User: A tyrosine on one of the target's helices lies against two phenylalanines of a 71-residue minibinder. The target is a peptidase M15A C-terminal domain-containing protein from unclassified Caudoviricetes.

Target: MKASELQPWPENMQPHEWPKGTLDCMNAALFTRIVFPTRKAAGVAMWPSSLYGAHVRPDGNSRHSTKGGTRLSDATDMHVKSHRDMILVFNALQANKEVGGIGLYFDTNTPMIHMDNRSQRIMWLRVEGEYIYAHKDQVRFYKELGKVLEG

Starting binder: DSDDREAPVVNIFINEAKKWIDTASIDQLESMLEVAEYFIERVKNKKLKKELKKVRKELKKKIKEKEKELK

Folding the sequences together gives this model.
């Protein structure tokens, strides 16, 4: 089922916010099981990236990929107003068993969060272009995350 | 006065530690212990610090259990 076929949408989130054509290539289950519940649980403004590739890519191994049209995208990148709000969204995603990948982007002009439904939980940060994965570098991951408390 | 950002940040760690403590390798448990010590030293909220100390105790106990299994 495509995300473009979903009804109803939450009052605070509307289909036209996603780049044109992306919802036709995205899985409805991503929205009903992850995006909508996350917005509700986090209680802060959360809106999609304006970039088409933040939601749909034609190929590659990314969960954003449609693999040349053989599948729907299972991932979306969302913006929040601040690093604090990003952490609140992360808490909501972490609490949701349907969520697989969670990525926090500290080095974008507007803080950005990747969310997907892959089968295994994987969490990462991107800081000054560098990816830090919780399962590969746990101490560094949490120390970087803790820097939010300093600013 | 208290930094209300502390709970959301610290809870990310606590939730992950609780999820994985029973299945984590010794190396992963040692890393969790280092993270717990890092937050214990820096967190001002007394309630969160107490929770972190509880997690630290559980991690130390689990490490001892895993070390016995290797012998």
């Amino acid at each position: 089922m495509k995300a473009s076929e979903l009804q109803p949408w939450p009052e605070n989130m509307q289909p036209h916010e996603w780049p044109k054509g992306t919802l036709d290539c995205m899985n409805a289950a991503l929205f009903t099981r992850i995006v909508f519940p996350t917005r509700k649980a986090a209680g802060v403004a959360m809106w999609p990236s304006s970039l088409y590739g933040a939601h749909v890519r034609p190929d590659g191994n990314s969960r954003h990929s449609t693999k040349g049209g053989t599948r729907l995208s299972d991932a979306t990148d969302m913006h929040v107003k601040s690093h604090r709000d990003m952490i609140l969204v992360f808490n909501a995603l972490q609490a949701n068993k349907e969520v697989g990948g969670i990525g926090l982007y500290f080095d974008t002009n507007t803080p950005m969060i990747h969310m997907d439904n892959r089968s295994q939980r994987i969490m990462w940060l991107r800081v000054e272009g560098e990816y830090i994965y919780a399962h590969k570098d746990q101490v560094r991951f949490y120390k970087e995350l803790g820097k939010v408390l300093e600013g | 006065d208290s930094d209300d950002r502390e709970a959301p940040v610290v809870n990310i760690f606590i939730n992950e530690a609780k999820k994985w403590i029973d299945t984590a390798s010794i190396d992963q448990l040692e890393s969790m212990l280092e993270v717990a010590e890092y937050f214990i030293e820096r967190v001002k909220n007394k309630k969160l610090k107490k929770e972190l100390k509880k997690v630290r105790k559980e991690l130390k106990k689990k490490i001892k259990e895993k070390e016995k299994e290797l012998k």

How do they fit together?

Expert: All structures and effects on binding here are computed predictions, not measurements. That tyrosine is the target's Tyr142, touched by Phe13 and Phe39 from the binder's first and second helices. The binder's Val9 and Ile12 cover neighboring hydrophobic side chains, while its Asp4 and Glu34 form salt bridges with the target's Arg84 and Lys143. Throughout, residues numbered up to 71 are the binder's, and higher numbers are the target's.

User: What happens with methionine in place of Tyr38?

Expert: Tyr38, on the second helix, rests against the target's Lys143. Predicted affinity falls, so tyrosine stays. Methionine touches both Tyr142 and Lys143, but Glu34 loses its salt bridge. The ring may suit this surface better in the starting design, though the contacts leave the cause uncertain.

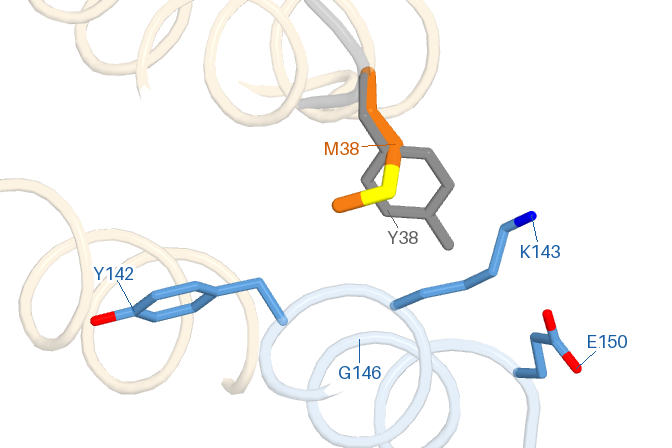
Methionine (orange) in place of Tyr38 (gray), with target residues Tyr142 and Lys143 among those in blue. The close-ups each come from a single predicted structure, whose polar contacts are dashed; the text goes by what most predictions agree on, which may be fewer bonds.

User: And lysine in place of Arg42?

Expert: Arg42, also on the second helix, has no lasting contact with the target. This design ranks better and becomes the best design so far. Lys42 lies against the target's Gly146, Leu149 and Glu150, forming a salt bridge with the glutamate, and Tyr38 now reaches Gly146. Since both side chains are positive, the gain probably comes from where lysine places its charge.

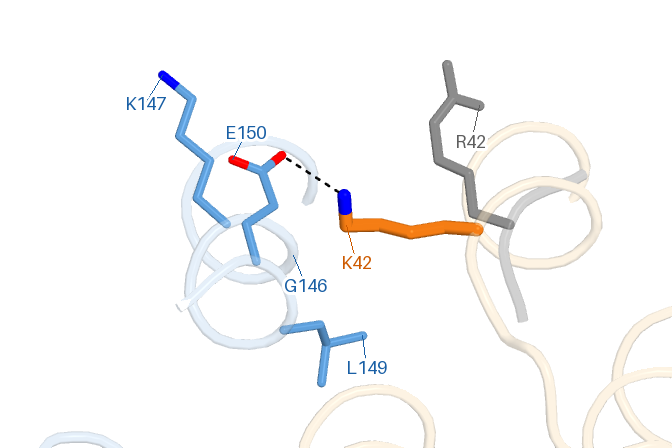
Lysine in place of Arg42, near the target's Gly146, Leu149 and Glu150.

User: What about alanine in place of Pro8, leucine in place of Val9, valine in place of Ile26 and aspartate in place of Ser31?

Expert: On the first helix, Pro8 touches the target's Leu88 and makes a backbone hydrogen bond to Asn91, while Val9 meets Ile87, Leu145 and Leu149. On the second, Ser31 touches Gln138 and Ile26 has no regular partner. Predicted affinity rises, and all four mutations carry forward.

Ala8 sits against Asn91, Leu9 keeps valine's partners, Asp31 adds Val139, and Val26 stays out of contact. Elsewhere, Asn11 hydrogen-bonds to Asn91, Glu16 pairs with Arg121, and Ile12 trades Leu145 for Asn91, while Ile12 and Gln28 lose backbone hydrogen bonds to the target. Leucine may fill the hydrophobic patch better, and removing proline may steady the helix, but neither effect is isolated.

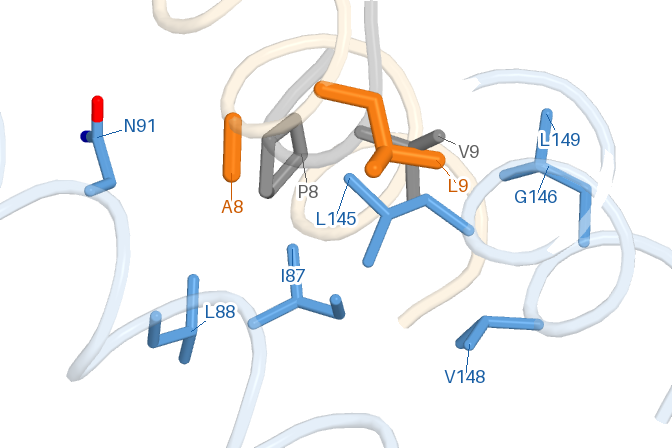
Leucine in place of Val9 and alanine in place of Pro8, near the target's Ile87, Asn91, Leu145 and Leu149.

User: How about leucine in place of Arg5 and asparagine in place of Glu16?

Expert: Both are on the first helix. Arg5 touches the target's Arg84, Val148 and Leu149, hydrogen-bonding to Val148's backbone. Glu16 hydrogen-bonds to Gln94, pairs with Arg121 and touches Met123. The combination is predicted to improve binding and becomes the best design so far.

Leu5 keeps arginine's packing partners and adds Ile87. Asn16 hydrogen-bonds to Gln138 and Tyr142, and Gln28 regains its backbone bond to Gln138. Replacing a positive charge beside Arg84 with a hydrophobic group plausibly helps, as may the new hydrogen bonds, but their shares are unknown.

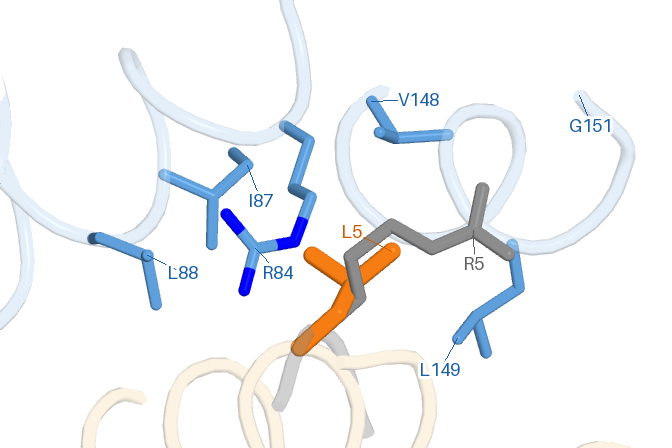
Leucine in place of Arg5, near the target's Arg84, Ile87, Val148 and Leu149.

User: What comes of isoleucine in place of Val35 with methionine in place of Tyr38?

Expert: Val35, on the second helix, meets the target's Gln138, Val139 and Tyr142. Tyr38 touches Lys143 and Gly146 and hydrogen-bonds to Lys143's backbone. Predicted affinity is about the same, and neither mutation is kept. Ile35 has valine's partners, Met38 touches only Lys143, and Lys42 picks up Leu149. Methionine's earlier cost may depend on its surroundings.

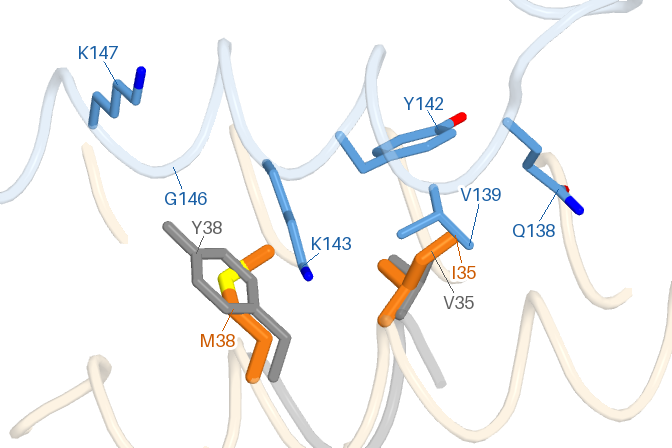
Isoleucine in place of Val35 and methionine in place of Tyr38, near the target's Val139, Tyr142 and Lys143.

User: And lysine in place of Asp4 with isoleucine in place of Val35?

Expert: Asp4, early in the first helix, pairs with the target's Arg84, and Val35 touches Gln138, Val139 and Tyr142. The design ranks about level, so the best design so far stands. Lys4 only grazes Arg84 and Leu88, while Ile35 preserves valine's contacts. The lost salt bridge seems dispensable, perhaps because water competes for those charges.

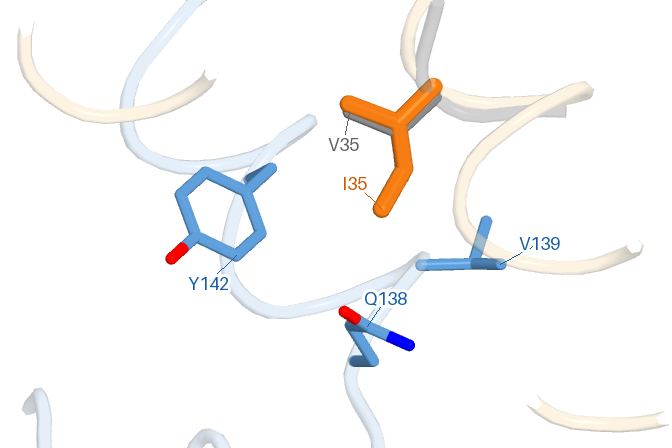
Isoleucine in place of Val35, beside the target's Gln138, Val139 and Tyr142.

User: What about aspartate in place of Glu6, methionine in place of Ile12, tryptophan in place of Tyr38 and tyrosine in place of Phe39?

Expert: On the first helix, Glu6 brushes the target's Leu149, and Ile12 lies against Phe90, Asn91 and Gln94. Tyr38 touches Lys143, Phe39 touches Tyr142, and both reach Gly146. Predicted affinity falls sharply, and the mutations are dropped.

The new side chains keep those partners, and Tyr39 adds a hydrogen bond to Tyr142's backbone. However, the hydrogen bonds from positions 11 and 38 disappear, along with Asp4's salt bridge and Leu5's contact with Leu149. Added bulk may shift the helices, though no single mutation can be blamed.

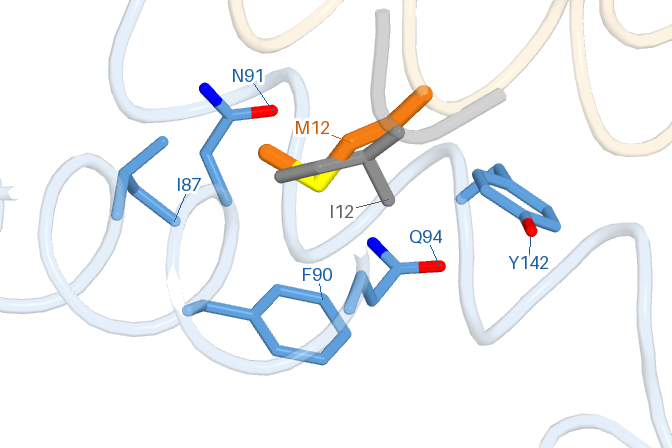
Methionine in place of Ile12, near the target's Phe90, Asn91 and Gln94.

User: What does isoleucine in place of Val35 do alone?

Expert: Valine sits against the target's Gln138, Val139 and Tyr142. Predicted affinity holds steady, and valine stays. Isoleucine touches the same residues, while Gln28 loses its backbone bond to Gln138. The extra carbon apparently fits without adding anything useful.

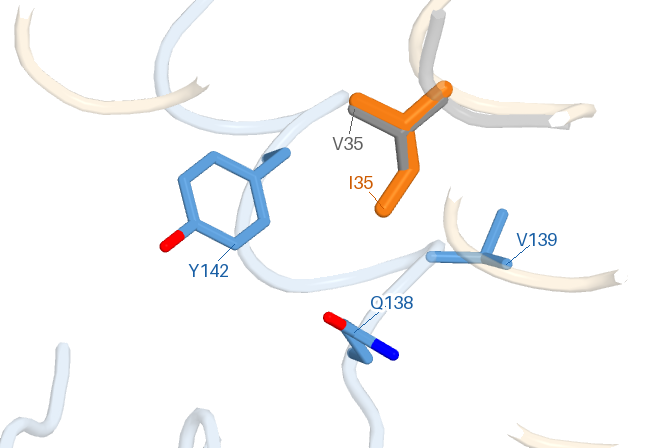
Isoleucine in place of Val35, with the target's Gln138, Val139 and Tyr142.

User: How about glutamine in place of Leu9, tyrosine in place of both Ile12 and Lys19, and leucine in place of Glu34?

Expert: Leu9 covers the target's Ile87, Leu145 and Leu149, and Ile12 meets Phe90, Asn91 and Gln94. Lys19 skims Arg121, while Glu34 touches Val139 and pairs with Lys143. The design ranks far worse and is set aside. It has no reliable placement on the target, so its contacts are unknown. A polar amide on the hydrophobic patch or a large ring at position 12 could be responsible.

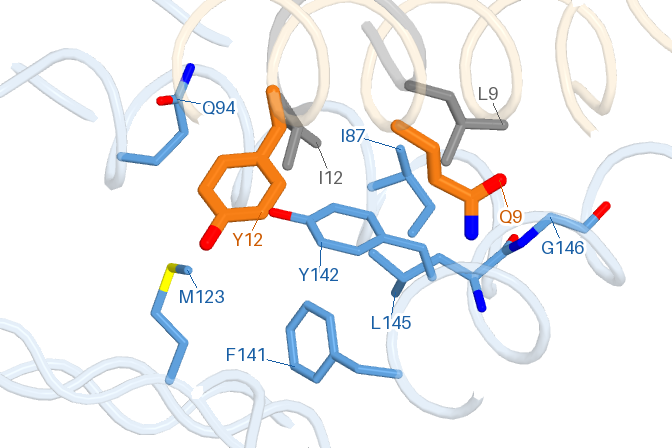
Tyrosine in place of Ile12 and glutamine in place of Leu9, laid onto the earlier design's pose near the target's Ile87, Gln94 and Leu145.

User: And asparagine in place of Asp31 with glutamine in place of Val35?

Expert: Both original residues touch the target's Val139, and Val35 also meets Gln138 and Tyr142. Predicted affinity is much lower, so neither mutation stays. The replacements keep those partners, but Phe13 leaves Tyr142, and Asn16 and Gln28 lose their bonds to Gln138. A longer, polar side chain may disturb a spot that accepts valine or isoleucine, although Asn31 could contribute.

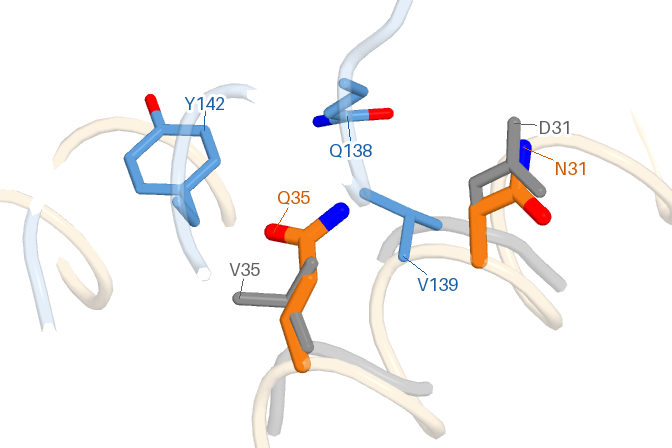
Glutamine in place of Val35 and asparagine in place of Asp31, near the target's Gln138, Val139 and Tyr142.

User: What about arginine in place of Leu5, methionine in place of Ala8, glutamine in place of Ile12 and histidine in place of Asn16?

Expert: Leu5 touches the target's Arg84, Ile87, Val148 and Leu149, and Ala8 touches Asn91. Ile12 meets Phe90, Asn91 and Gln94, while Asn16 bonds to Gln138 and Tyr142. These mutations are predicted to impair binding severely and are discarded. The binder's position is too uncertain to read contacts from. Losing hydrophobic side chains at positions 5 and 12 is one possible cause.

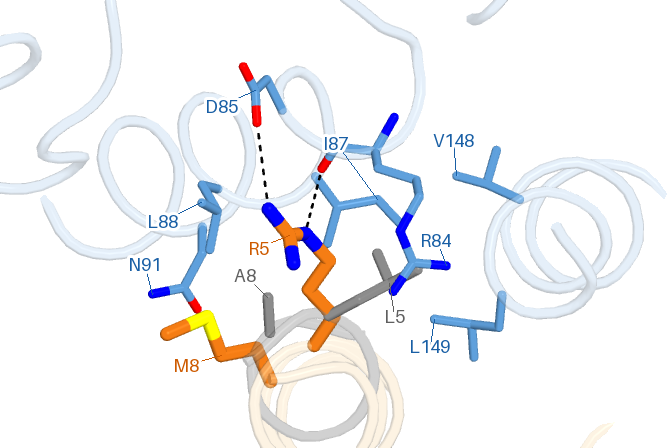
Arginine in place of Leu5 and methionine in place of Ala8, with the target's Arg84, Ile87 and Asn91.

User: What happens with tyrosine in place of Ile12, leucine in place of Asn15, glutamate in place of Asp31 and threonine in place of Val35?

Expert: Ile12 lies against the target's Phe90, Asn91 and Gln94, and Asn15 hydrogen-bonds to Gln94. Asp31 and Val35 share Val139, with Val35 also touching Gln138 and Tyr142. Predicted affinity decreases steeply, and nothing carries forward. No dependable complex emerges. Tyrosine may crowd position 12, and leucine's side chain cannot replace asparagine's hydrogen bond, but the effects cannot be separated.

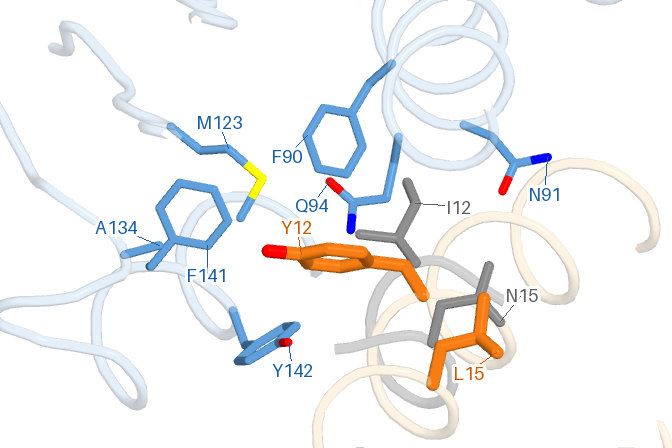
Tyrosine in place of Ile12 and leucine in place of Asn15, with the target's Phe90, Asn91 and Gln94.

User: And arginine in place of Glu34?

Expert: Glu34, on the second helix, touches the target's Val139 and pairs with Lys143. The ranking hardly moves, and glutamate stays. Arginine keeps Val139 but loses the salt bridge, while Asn16 parts from Tyr142. This charge pair, too, appears to contribute little.

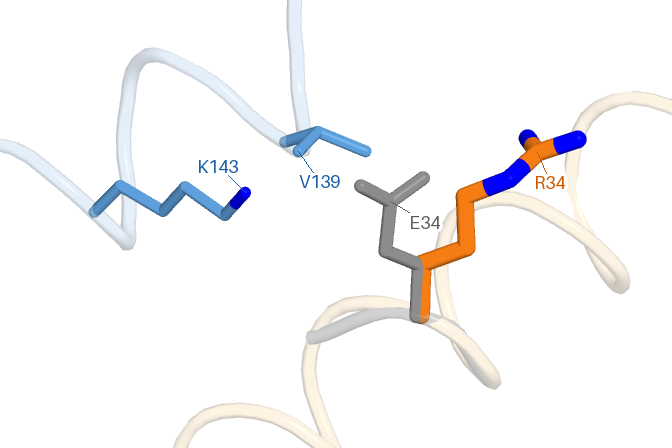
Arginine in place of Glu34, near the target's Val139 and Lys143.

User: How about glutamine in place of Asp1 and methionine in place of Leu9?

Expert: Asp1, at the binder's tip, only just reaches the target's Arg84, while Leu9 covers Ile87, Leu145 and Leu149. Predicted affinity is essentially unchanged, and neither mutation is adopted. Gln1 finds no regular partner, Met9 covers the same patch plus Gly146, and Phe39 gains Leu149. A similarly sized hydrophobic side chain seems to serve equally well.

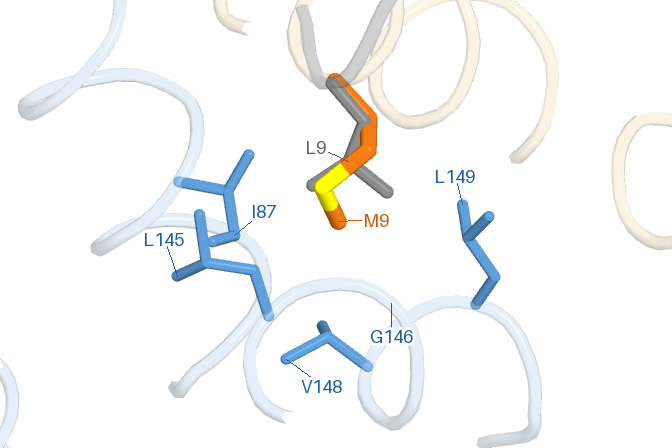
Methionine in place of Leu9, near the target's Ile87, Leu145, Gly146 and Leu149.

User: What about alanine in place of Lys50?

Expert: Lys50, on the third helix, makes no sustained contact with the target. The design ranks about the same, so lysine remains. Alanine makes none either, which probably explains the result.

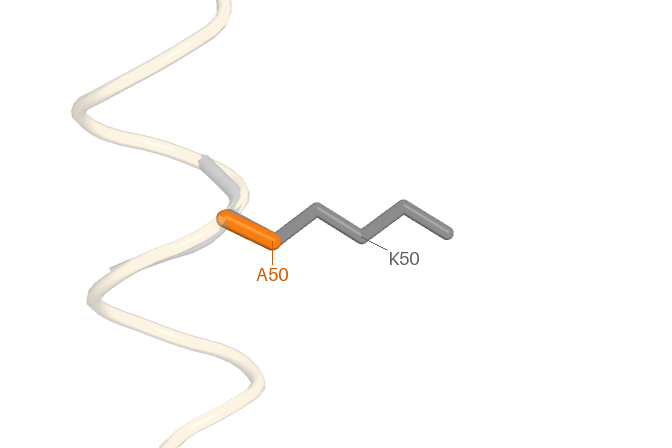
Alanine in place of Lys50, with no target residue close enough to draw.

User: And alanine in place of Asp31?

Expert: Asp31, on the second helix, rests on the target's Val139. Predicted affinity stays level, and aspartate is retained. Alanine touches Gln138 instead, suggesting that this position needs no negative charge.

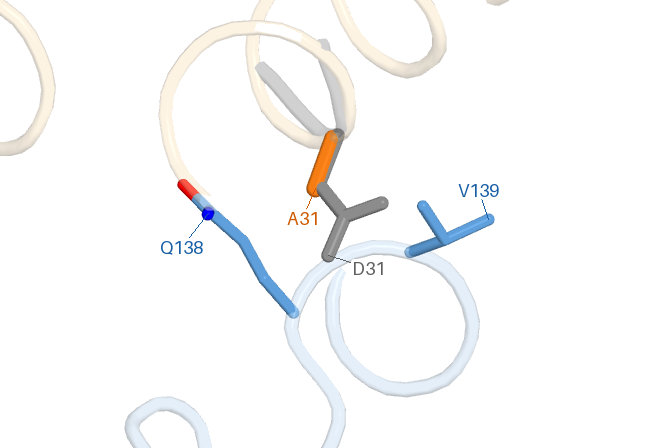
Alanine in place of Asp31, beside the target's Gln138 and Val139.

User: What does tyrosine in place of Glu6 do?

Expert: Glu6, on the first helix, lightly touches the target's Leu149. Predicted affinity is far lower, and glutamate stays. The tyrosine settles against Leu149, but Asn16 loses its packing with Tyr142, and both Asn16 and Gln28 lose their bonds to Gln138. The ring may tilt the helix, though milder outcomes share some of these losses, so the contacts explain the drop only partly.

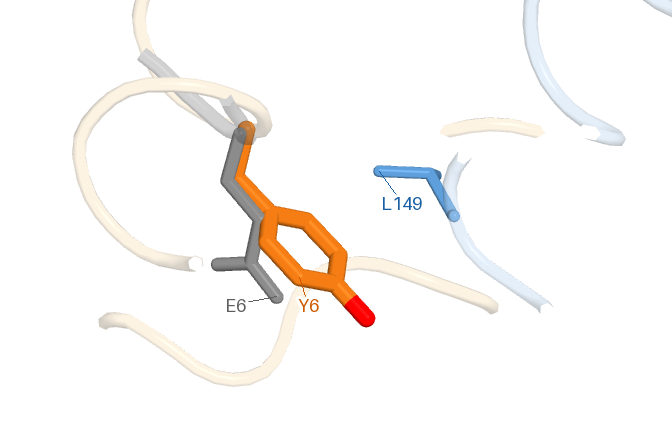
Tyrosine in place of Glu6, beside the target's Leu149.

User: Which design is best overall, and what does this target want?

Expert: The best combines Leu5, Ala8, Leu9, Asn16, Val26, Asp31 and Lys42. It ranks far better than the start, and its interface is predicted with confidence.

Final binder: DSDDLEAALVNIFINNAKKWIDTASVDQLEDMLEVAEYFIEKVKNKKLKKELKKVRKELKKKIKEKEKELK

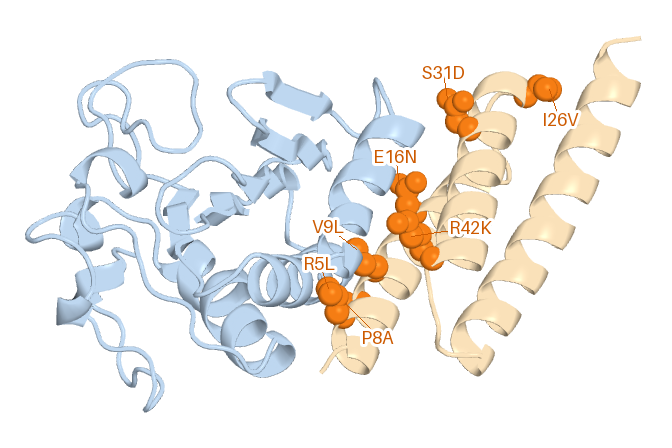
The whole final complex, with the target pale blue, the binder pale orange and side chains that differ from the start as orange spheres.

The predictions favor hydrophobic side chains over the target's Ile87, Leu145, Val148 and Leu149: leucine at binder position 5, and leucine or methionine at 9. They also favor keeping Ile12 against Phe90, although it is only ever replaced alongside other residues. Around the target's Tyr142, the favored arrangement has Phe13, Phe39 and valine or isoleucine at 35. Asparagines at 11, 15 and 16 supply hydrogen bonds, and lysine at 42, facing Glu150, is the one gain traced to a single mutation.

The charges at binder positions 4, 31 and 34 appear flexible. The predictions argue against tyrosine at 6 and, less certainly because the mutations come in groups, against bulky or polar replacements at 12 and polar side chains at 5, 9 and 35.